Substitutions in a nanobody against a Flavobacteriales protein

A phenylalanine on a helix, flanked in the sequence by an aspartate and a tyrosine, marked the site on this target, an N-terminal domain-containing protein from Flavobacteriales. Every structure and effect on binding described here was a computed estimate, presumably reasonable but never measured.

Target sequence: MTDKQQQHIEKKKSLIALSKVAKEIQELEDEPRNINSILIEDFYSKGEHQEFNTFQEWIKQGKRVKKGEKAFLVWGRKRKSNQDQATAEPQTKEEKEFSFFPLCYLFSNAQVQTADAKN

Starting nanobody: QVQLVESGGGLVQAGGSLRLSCAASGITSSIRMTGWYRQAPGKERELVAGILSDSGRTYYADSVKGRFTISRDNAKNTVYLQMNSLKPEDTAVYYCAAFLGDPDPKAYWGQGTQVTVSS

Co-folded model of the target and the binder:
Amino acid sequence: MTDKQQQHIEKKKSLIALSKVAKEIQELEDEPRNINSILIEDFYSKGEHQEFNTFQEWIKQGKRVKKGEKAFLVWGRKRKSNQDQATAEPQTKEEKEFSFFPLCYLFSNAQVQTADAKN
Amino acid sequence: QVQLVESGGGLVQAGGSLRLSCAASGITSSIRMTGWYRQAPGKERELVAGILSDSGRTYYADSVKGRFTISRDNAKNTVYLQMNSLKPEDTAVYYCAAFLGDPDPKAYWGQGTQVTVSS
Repeated sequence: MTDKQQQHIEKKKSLIALSKVAKEIQELEDEPRNINSILIEDFYSKGEHQEFNTFQEWIKQGKRVKKGEKAFLVWGRKRKSNQDQATAEPQTKEEKEFSFFPLCYLFSNAQVQTADAKN
Repeated sequence: QVQLVESGGGLVQAGGSLRLSCAASGITSSIRMTGWYRQAPGKERELVAGILSDSGRTYYADSVKGRFTISRDNAKNTVYLQMNSLKPEDTAVYYCAAFLGDPDPKAYWGQGTQVTVSS
């Protein structure tokens, strides 16, 4: 019910819109990639942005996200509770499919720096 | 912030050819993909062909493979659709769309250009 919850809803709407384009690309491919791969490879990867990981994955590599960086959005793992909600109301295939997935926040190699070293 | 202007539509007999142009202006460096869409009366808008800004990788709907060619002139910020061997089924309004893939994804659309293929 907070401003954070409203921003989350808006981010999800934006990712759904881009994911419809990604799904259109997927449908045209002879060997279809998953949606997250299309989002990263065709839309997010450019110039210095070549490797994308979660905040925690970067920490495991000894790196931290620079202050003020904005995340690139992809879809996270399907949650069981979303399946129950998805059966309650008929939607388009795309809306129903996307409602099952939470947002996943990625940062590129260009948005991180080496964490403070022990040296 | 991106403006798209289509041109090249018109009336053509079956078996003929047309070349559509989509000129982009504004902050065009953020465009990650440009697509040609079409919408026939009573049908949903569909992706016909797409081209990636960086790699130049292309995508085609099965219904146009071998007949349509999407291409790009980076110096002119223009994307073309060469349409050969046109069929009455290709009759539609053709739209150019540009998709930005930074953390704040956006889509921009042209006004559309009519293509009519008579038998």

Numbering ran sequentially along each chain, not by an antibody scheme. At the start, binder Met33 and Phe99 lay against target Val21 and Phe43, while the binder's CDR2 loop faced the charged target residues Glu29, Arg33, Asp42 and Lys46. Each mutant was made from, and compared with, the best binder so far, called the working design.

The mutant p.Ser29Trp+p.Arg57Glu+p.Pro103Tyr was predicted to bind less potently. Binder Glu57 lost arginine's salt bridge to target Glu29 and sat near target Asp42, a plausible source of repulsion. Contacts with target Lys46 and Phe72 also diminished, so no single substitution could be blamed.

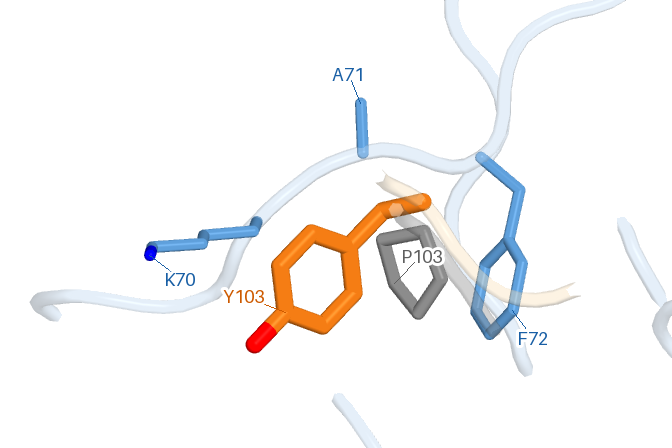
The substitution p.Pro103Tyr, old side chain gray and new orange, with target Lys70, Ala71 and Phe72 in blue. Here and below, any dashes link polar atoms that lie close in one sampled model; some don't hold up in repeat predictions, and the text doesn't count them.

With p.Pro105Val, predicted binding went up, and this became the working design. In CDR3, the proline had rested on target Leu18, whereas valine made no lasting contact. The contacts therefore did not explain the gain.

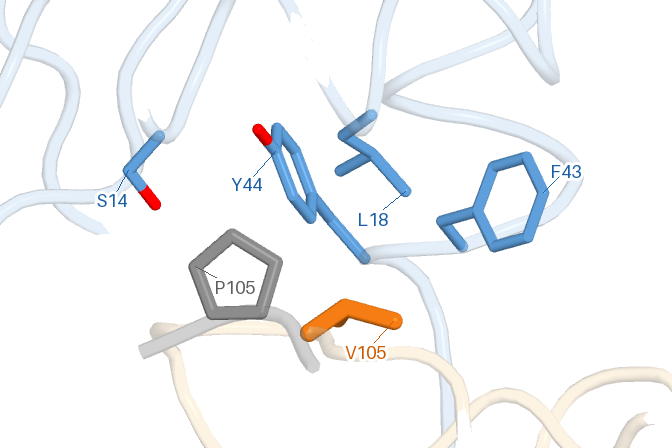
The substitution p.Pro105Val with target Ser14, Leu18, Phe43 and Tyr44.

For modelled binding, p.Leu52Tyr was detrimental. In CDR2, tyrosine kept leucine's contact with target Asp42 and added a hydrogen bond to it. The larger ring may have fitted poorly, and a new hydrogen bond often merely replaces one to water.

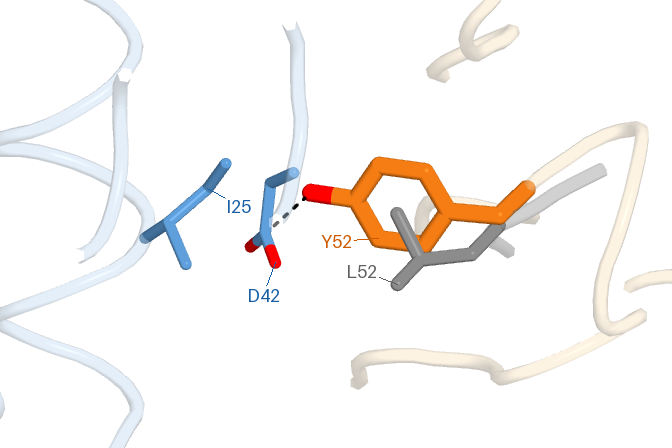
The substitution p.Leu52Tyr with target Ile25 and Asp42.

The pair p.Ser53Asn+p.Leu100Trp rendered the binder more potent in the prediction, and both were kept. Binder position 53 still had no stable contact, and Trp100 only grazed target Leu18 and Phe43. Binder Arg32 gained a hydrogen bond to the target's Ser45 backbone, suggesting an indirect benefit. In this working design, binder Pro103 lay against target Ser14, Leu15, Leu18 and Tyr44, while binder Asp102 and Asp104 formed salt bridges with target Lys70.

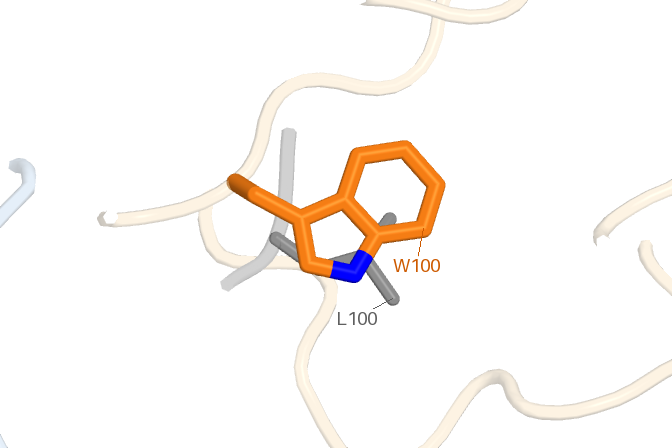
The substitution p.Leu100Trp, with no target residue near enough to draw.

With p.Leu52Asp+p.Arg57Pro+p.Tyr59Phe, predicted binding fell sharply, and the binder could not be placed reliably. Chemistry suggested several causes: an acid where leucine had touched target Asp42, no positive charge for target Glu29, and no hydroxyl to bond with target Arg33 and Asp42.

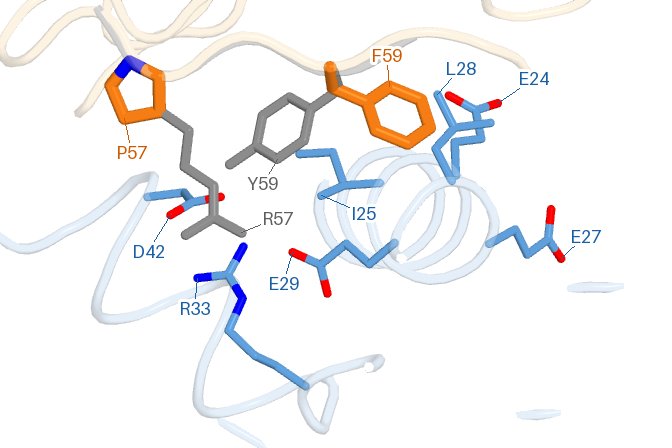
The substitutions p.Tyr59Phe+p.Arg57Pro, overlaid on the earlier pose, with target Ile25, Glu29, Arg33 and Asp42.

As far as computed binding went, p.Ser29Ala+p.Arg32Glu+p.Tyr59Arg was highly detrimental. The binder's CDR1 lost its hydrogen bonds to target Phe43, Ser45 and Lys46. Binder Arg59 took over Arg57's salt bridge to target Glu29, but brought positive charge near target Arg33, to which tyrosine had been hydrogen-bonded.

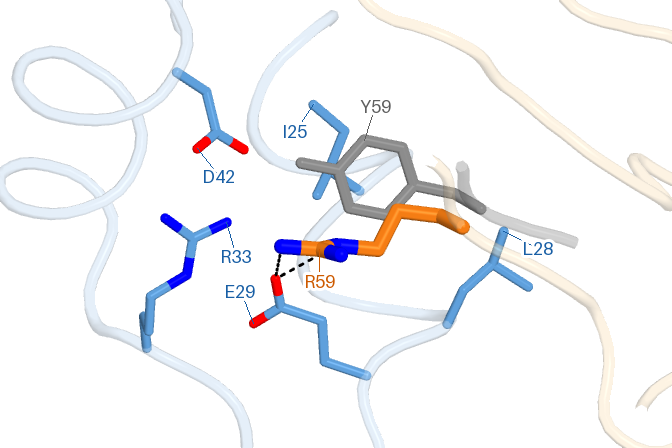
The substitution p.Tyr59Arg with target Ile25, Glu29, Arg33 and Asp42.

The mutant p.Asp54Asn+p.Gly101Leu was expected to be far less potent. Binder Asn54 added a hydrogen bond to the target's Ser45 backbone, and Leu101 settled on target Tyr44. However, binder Arg32, Asp102 and Pro103 let go of target Ser45, Lys70 and Ser14, respectively, perhaps costing more than was gained.

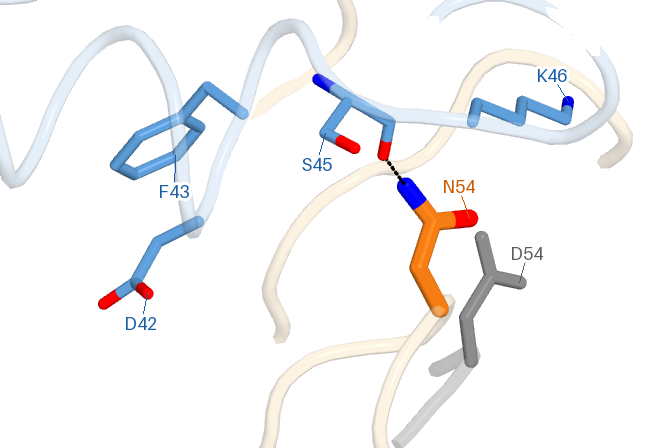
The substitution p.Asp54Asn with target Asp42, Phe43, Ser45 and Lys46.

With p.Pro103Phe, modelled binding went down. The ring lay on target Lys70, Ala71 and Phe72, away from proline's patch around target Leu18, and both binder salt bridges to Lys70 disappeared. In this background, the rearrangement seemed a poor exchange.

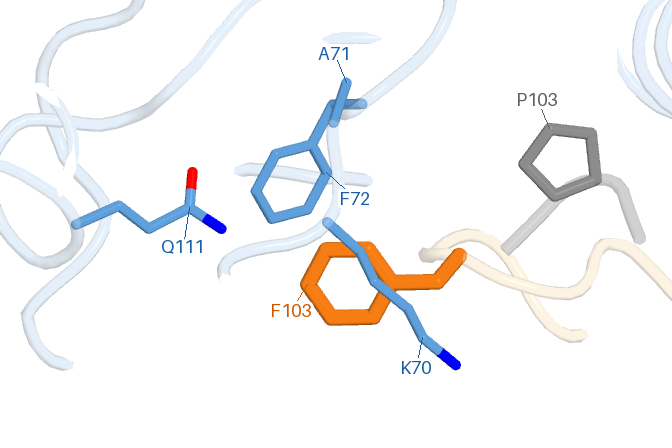
The substitution p.Pro103Phe, old binder overlaid on the new pose, with target Lys70, Ala71 and Phe72.

For predicted binding, p.Leu52Trp+p.Phe99Met+p.Asp104Gly was severely detrimental. The original residues had met target Asp42, Val21 and Lys70, respectively. No trustworthy arrangement of the complex emerged, so the cause remained unresolved.

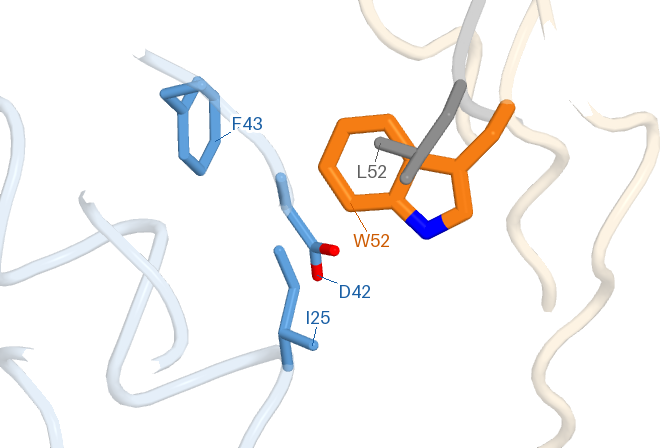
The substitution p.Leu52Trp with target Ile25, Asp42 and Phe43.

The substitution p.Tyr59Asn left the binder about equally potent in the prediction and was not kept. Asparagine touched target Leu28, giving up tyrosine's contact with target Ile25 and hydrogen bonds to Arg33 and Asp42. Binder Arg57 switched its salt bridge from target Glu29 to Asp42, possibly compensating.

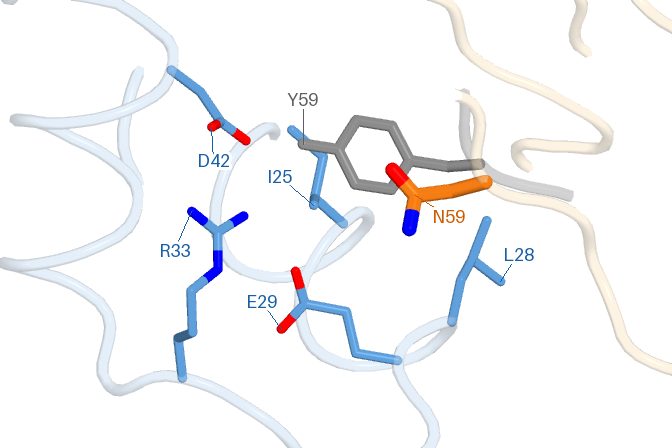
The substitution p.Tyr59Asn with target Ile25, Leu28, Arg33 and Asp42.

With p.Asn53Thr+p.Asp54Ser+p.Gly101Phe, computed binding dropped steeply. Binder Thr53 stayed out of contact, and Ser54 lost aspartate's hold on target Lys46. Binder Phe101 reached target Tyr44, but Asp102 and Pro103 beside it shed contacts, as with Leu101, hinting that bulk here disturbed CDR3.

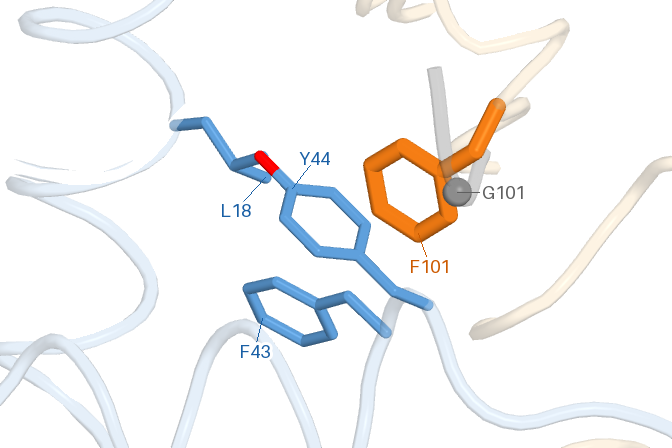
The substitution p.Gly101Phe with target Leu18, Phe43 and Tyr44.

As far as modelled binding went, p.Phe99Leu+p.Val105Phe was detrimental. Binder Leu99 still touched target Val21, while Phe105 gained contacts with target Ser14, Ala17, Leu18 and Val21. Binder Met33 and Asp102 parted from target Val21 and Lys70, respectively, so the new packing may have displaced useful interactions.

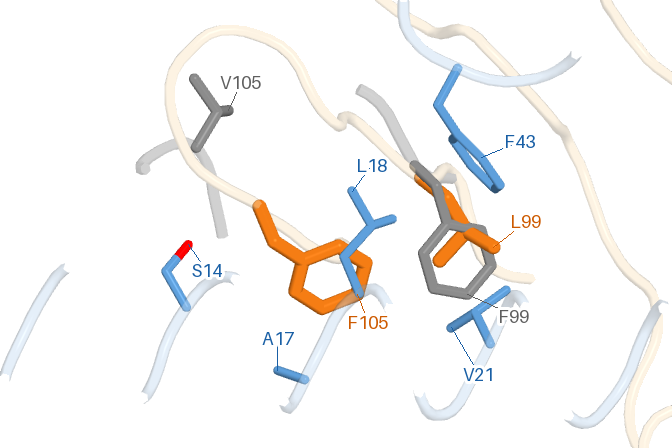
The substitutions p.Val105Phe+p.Phe99Leu, old binder overlaid on the new pose, with target Ala17, Leu18 and Val21.

The mutant p.Arg32Val+p.Gly101Leu+p.Asp104Trp was predicted to be less potent. Binder Val32 still touched target Phe43, but its side chain could not donate hydrogen bonds to the target backbone. Binder Leu101 met target Leu18 and Tyr44, and Trp104 met target Lys11 and Leu73, while both salt bridges to target Lys70 were lost.

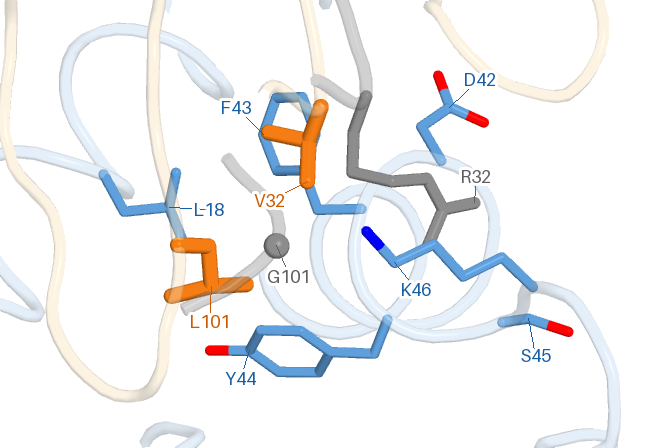
The substitutions p.Arg32Val+p.Gly101Leu with target Leu18, Phe43, Tyr44 and Ser45.

With p.Met33Gly+p.Phe99Tyr+p.Asp104Ser, expected binding fell greatly. Glycine removed the side chain that had covered target Val21, Ile25 and Phe43, probably leaving a gap, although binder Tyr99 touched two of them. Binder Ser104 also lacked the charge to pair with target Lys70.

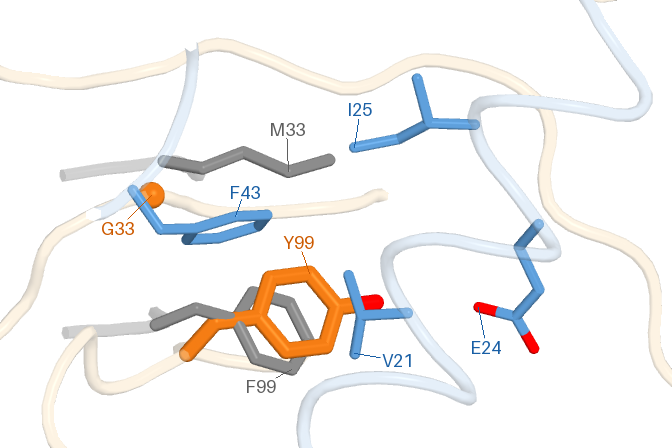
The substitutions p.Phe99Tyr+p.Met33Gly with target Val21, Ile25 and Phe43.

For computed binding, p.Arg32Lys+p.Arg57Tyr+p.Pro103Gly was strongly detrimental. Binder Lys32 kept arginine's charge and packing but not its hydrogen bonds to the target backbone. Binder Tyr57 lost the salt bridge to target Glu29, and Gly103 only brushed target Ala71 and Leu73, so all three loops gave something up.

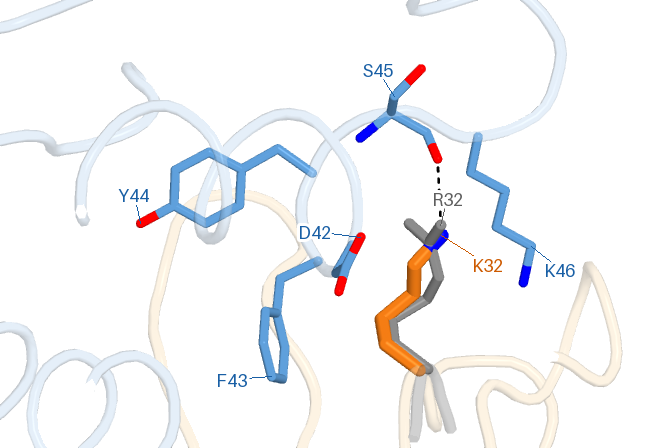
The substitution p.Arg32Lys with target Phe43, Ser45 and Lys46.

The pair p.Phe99Leu+p.Pro103Phe rendered the binder less potent in the model. Binder Leu99 spread from target Val21 to Leu18 and Phe43 as well, and Phe103 again moved to target Lys70 and Phe72. Binder Met33 lost target Val21, as in the earlier Leu99 mutant, suggesting that these two side chains were poorly matched.

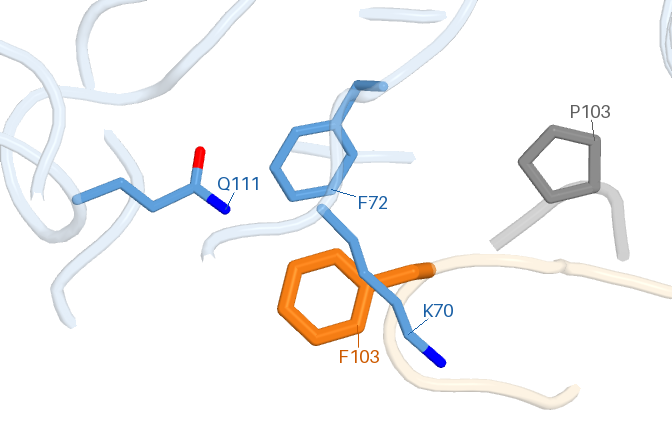
The substitution p.Pro103Phe, old binder overlaid on the new pose, with target Lys70, Phe72 and Gln111.

With p.Met33Phe+p.Phe99Leu+p.Pro103Phe, predicted binding went up, and all three entered the working design. Only Phe33 distinguished this binder from the previous mutant, so it earned the credit in this background. Its ring touched target Val21 and Phe43, though no longer Ile25, perhaps filling space left by the smaller Leu99. Binder Arg57 added a salt bridge to target Asp42, and the backbones of binder Phe103 and Val105 bonded to target Ser14.

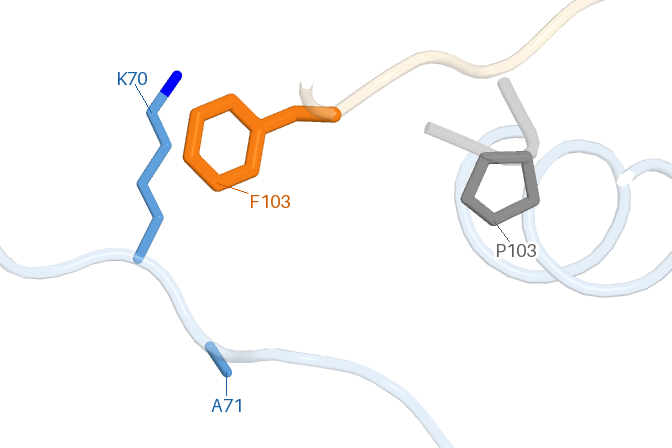
The substitution p.Pro103Phe, old binder overlaid on the new pose, with target Lys70 and Ala71.

As far as predicted binding went, p.Arg32Glu+p.Phe33His+p.Phe103Met was detrimental. Binder Glu32 gained a salt bridge to target Lys46 but lost the hydrogen bond to the target's Phe43 backbone. The binder's more polar His33 kept only target Val21, and Met103 lost the bond to target Ser14. Matching one charge apparently could not repay these losses.

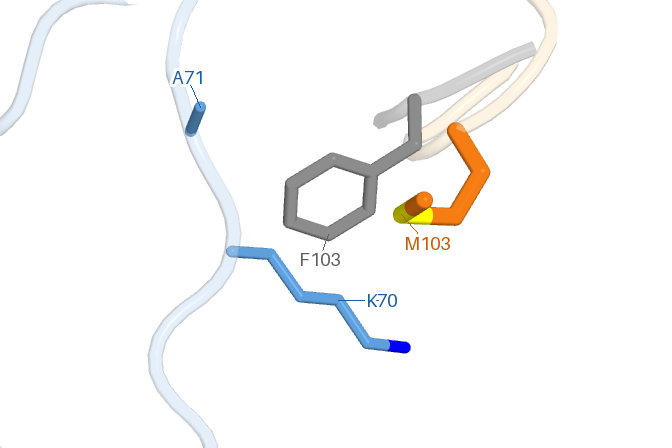
The substitution p.Phe103Met with target Lys70 and Ala71.

The substitution p.Val105Arg was predicted to render the binder far less potent. The backbone hydrogen bond to target Ser14 disappeared, and arginine lay among target Leu18, Tyr44 and Leu73, where taking a charge out of water was probably costly. Binder Arg57 also lost its bridge to target Asp42.

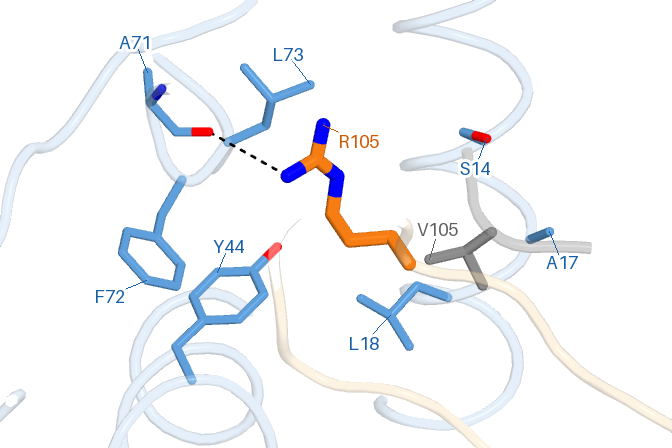
The substitution p.Val105Arg with target Ser14, Leu18, Tyr44 and Leu73.

The best design overall was p.Met33Phe+p.Ser53Asn+p.Phe99Leu+p.Leu100Trp+p.Pro103Phe+p.Pro105Val. It was predicted to bind far better than the start, with a confidently modelled interface.

Final sequence: QVQLVESGGGLVQAGGSLRLSCAASGITSSIRFTGWYRQAPGKERELVAGILNDSGRTYYADSVKGRFTISRDNAKNTVYLQMNSLKPEDTAVYYCAALWGDFDVKAYWGQGTQVTVSS

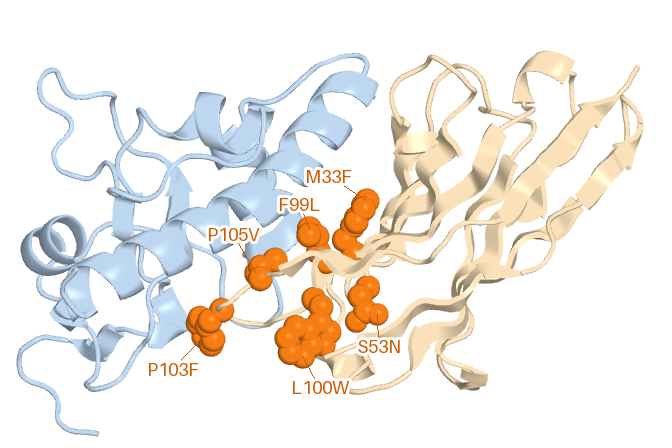
The final complex, target pale blue and binder pale orange, with side chains that differ from the start as orange spheres.

The predictions favored hydrophobic cover over target Leu18, Val21 and Phe43, supplied by binder Phe33 and Leu99; mutants with Leu99 or Phe103 improved only when Phe33 was present. Around that core, they favored keeping binder Arg32 bonded to the target backbone, Leu52 against target Asp42 and Phe43, Asp54 beside target Lys46, and Arg57 paired with target Glu29 and Asp42. Valine suited binder position 105, and position 59 tolerated asparagine. The binder's framework residues Tyr37 and Leu47 met target Glu24 but were never varied.

The predictions argued most directly against tyrosine at binder position 52 and arginine at 105. On the weaker evidence of combined substitutions, they also disfavored bulk at 101, glycine or histidine at 33, and replacing Arg32, Asp54, Arg57 or Asp104 in the binder.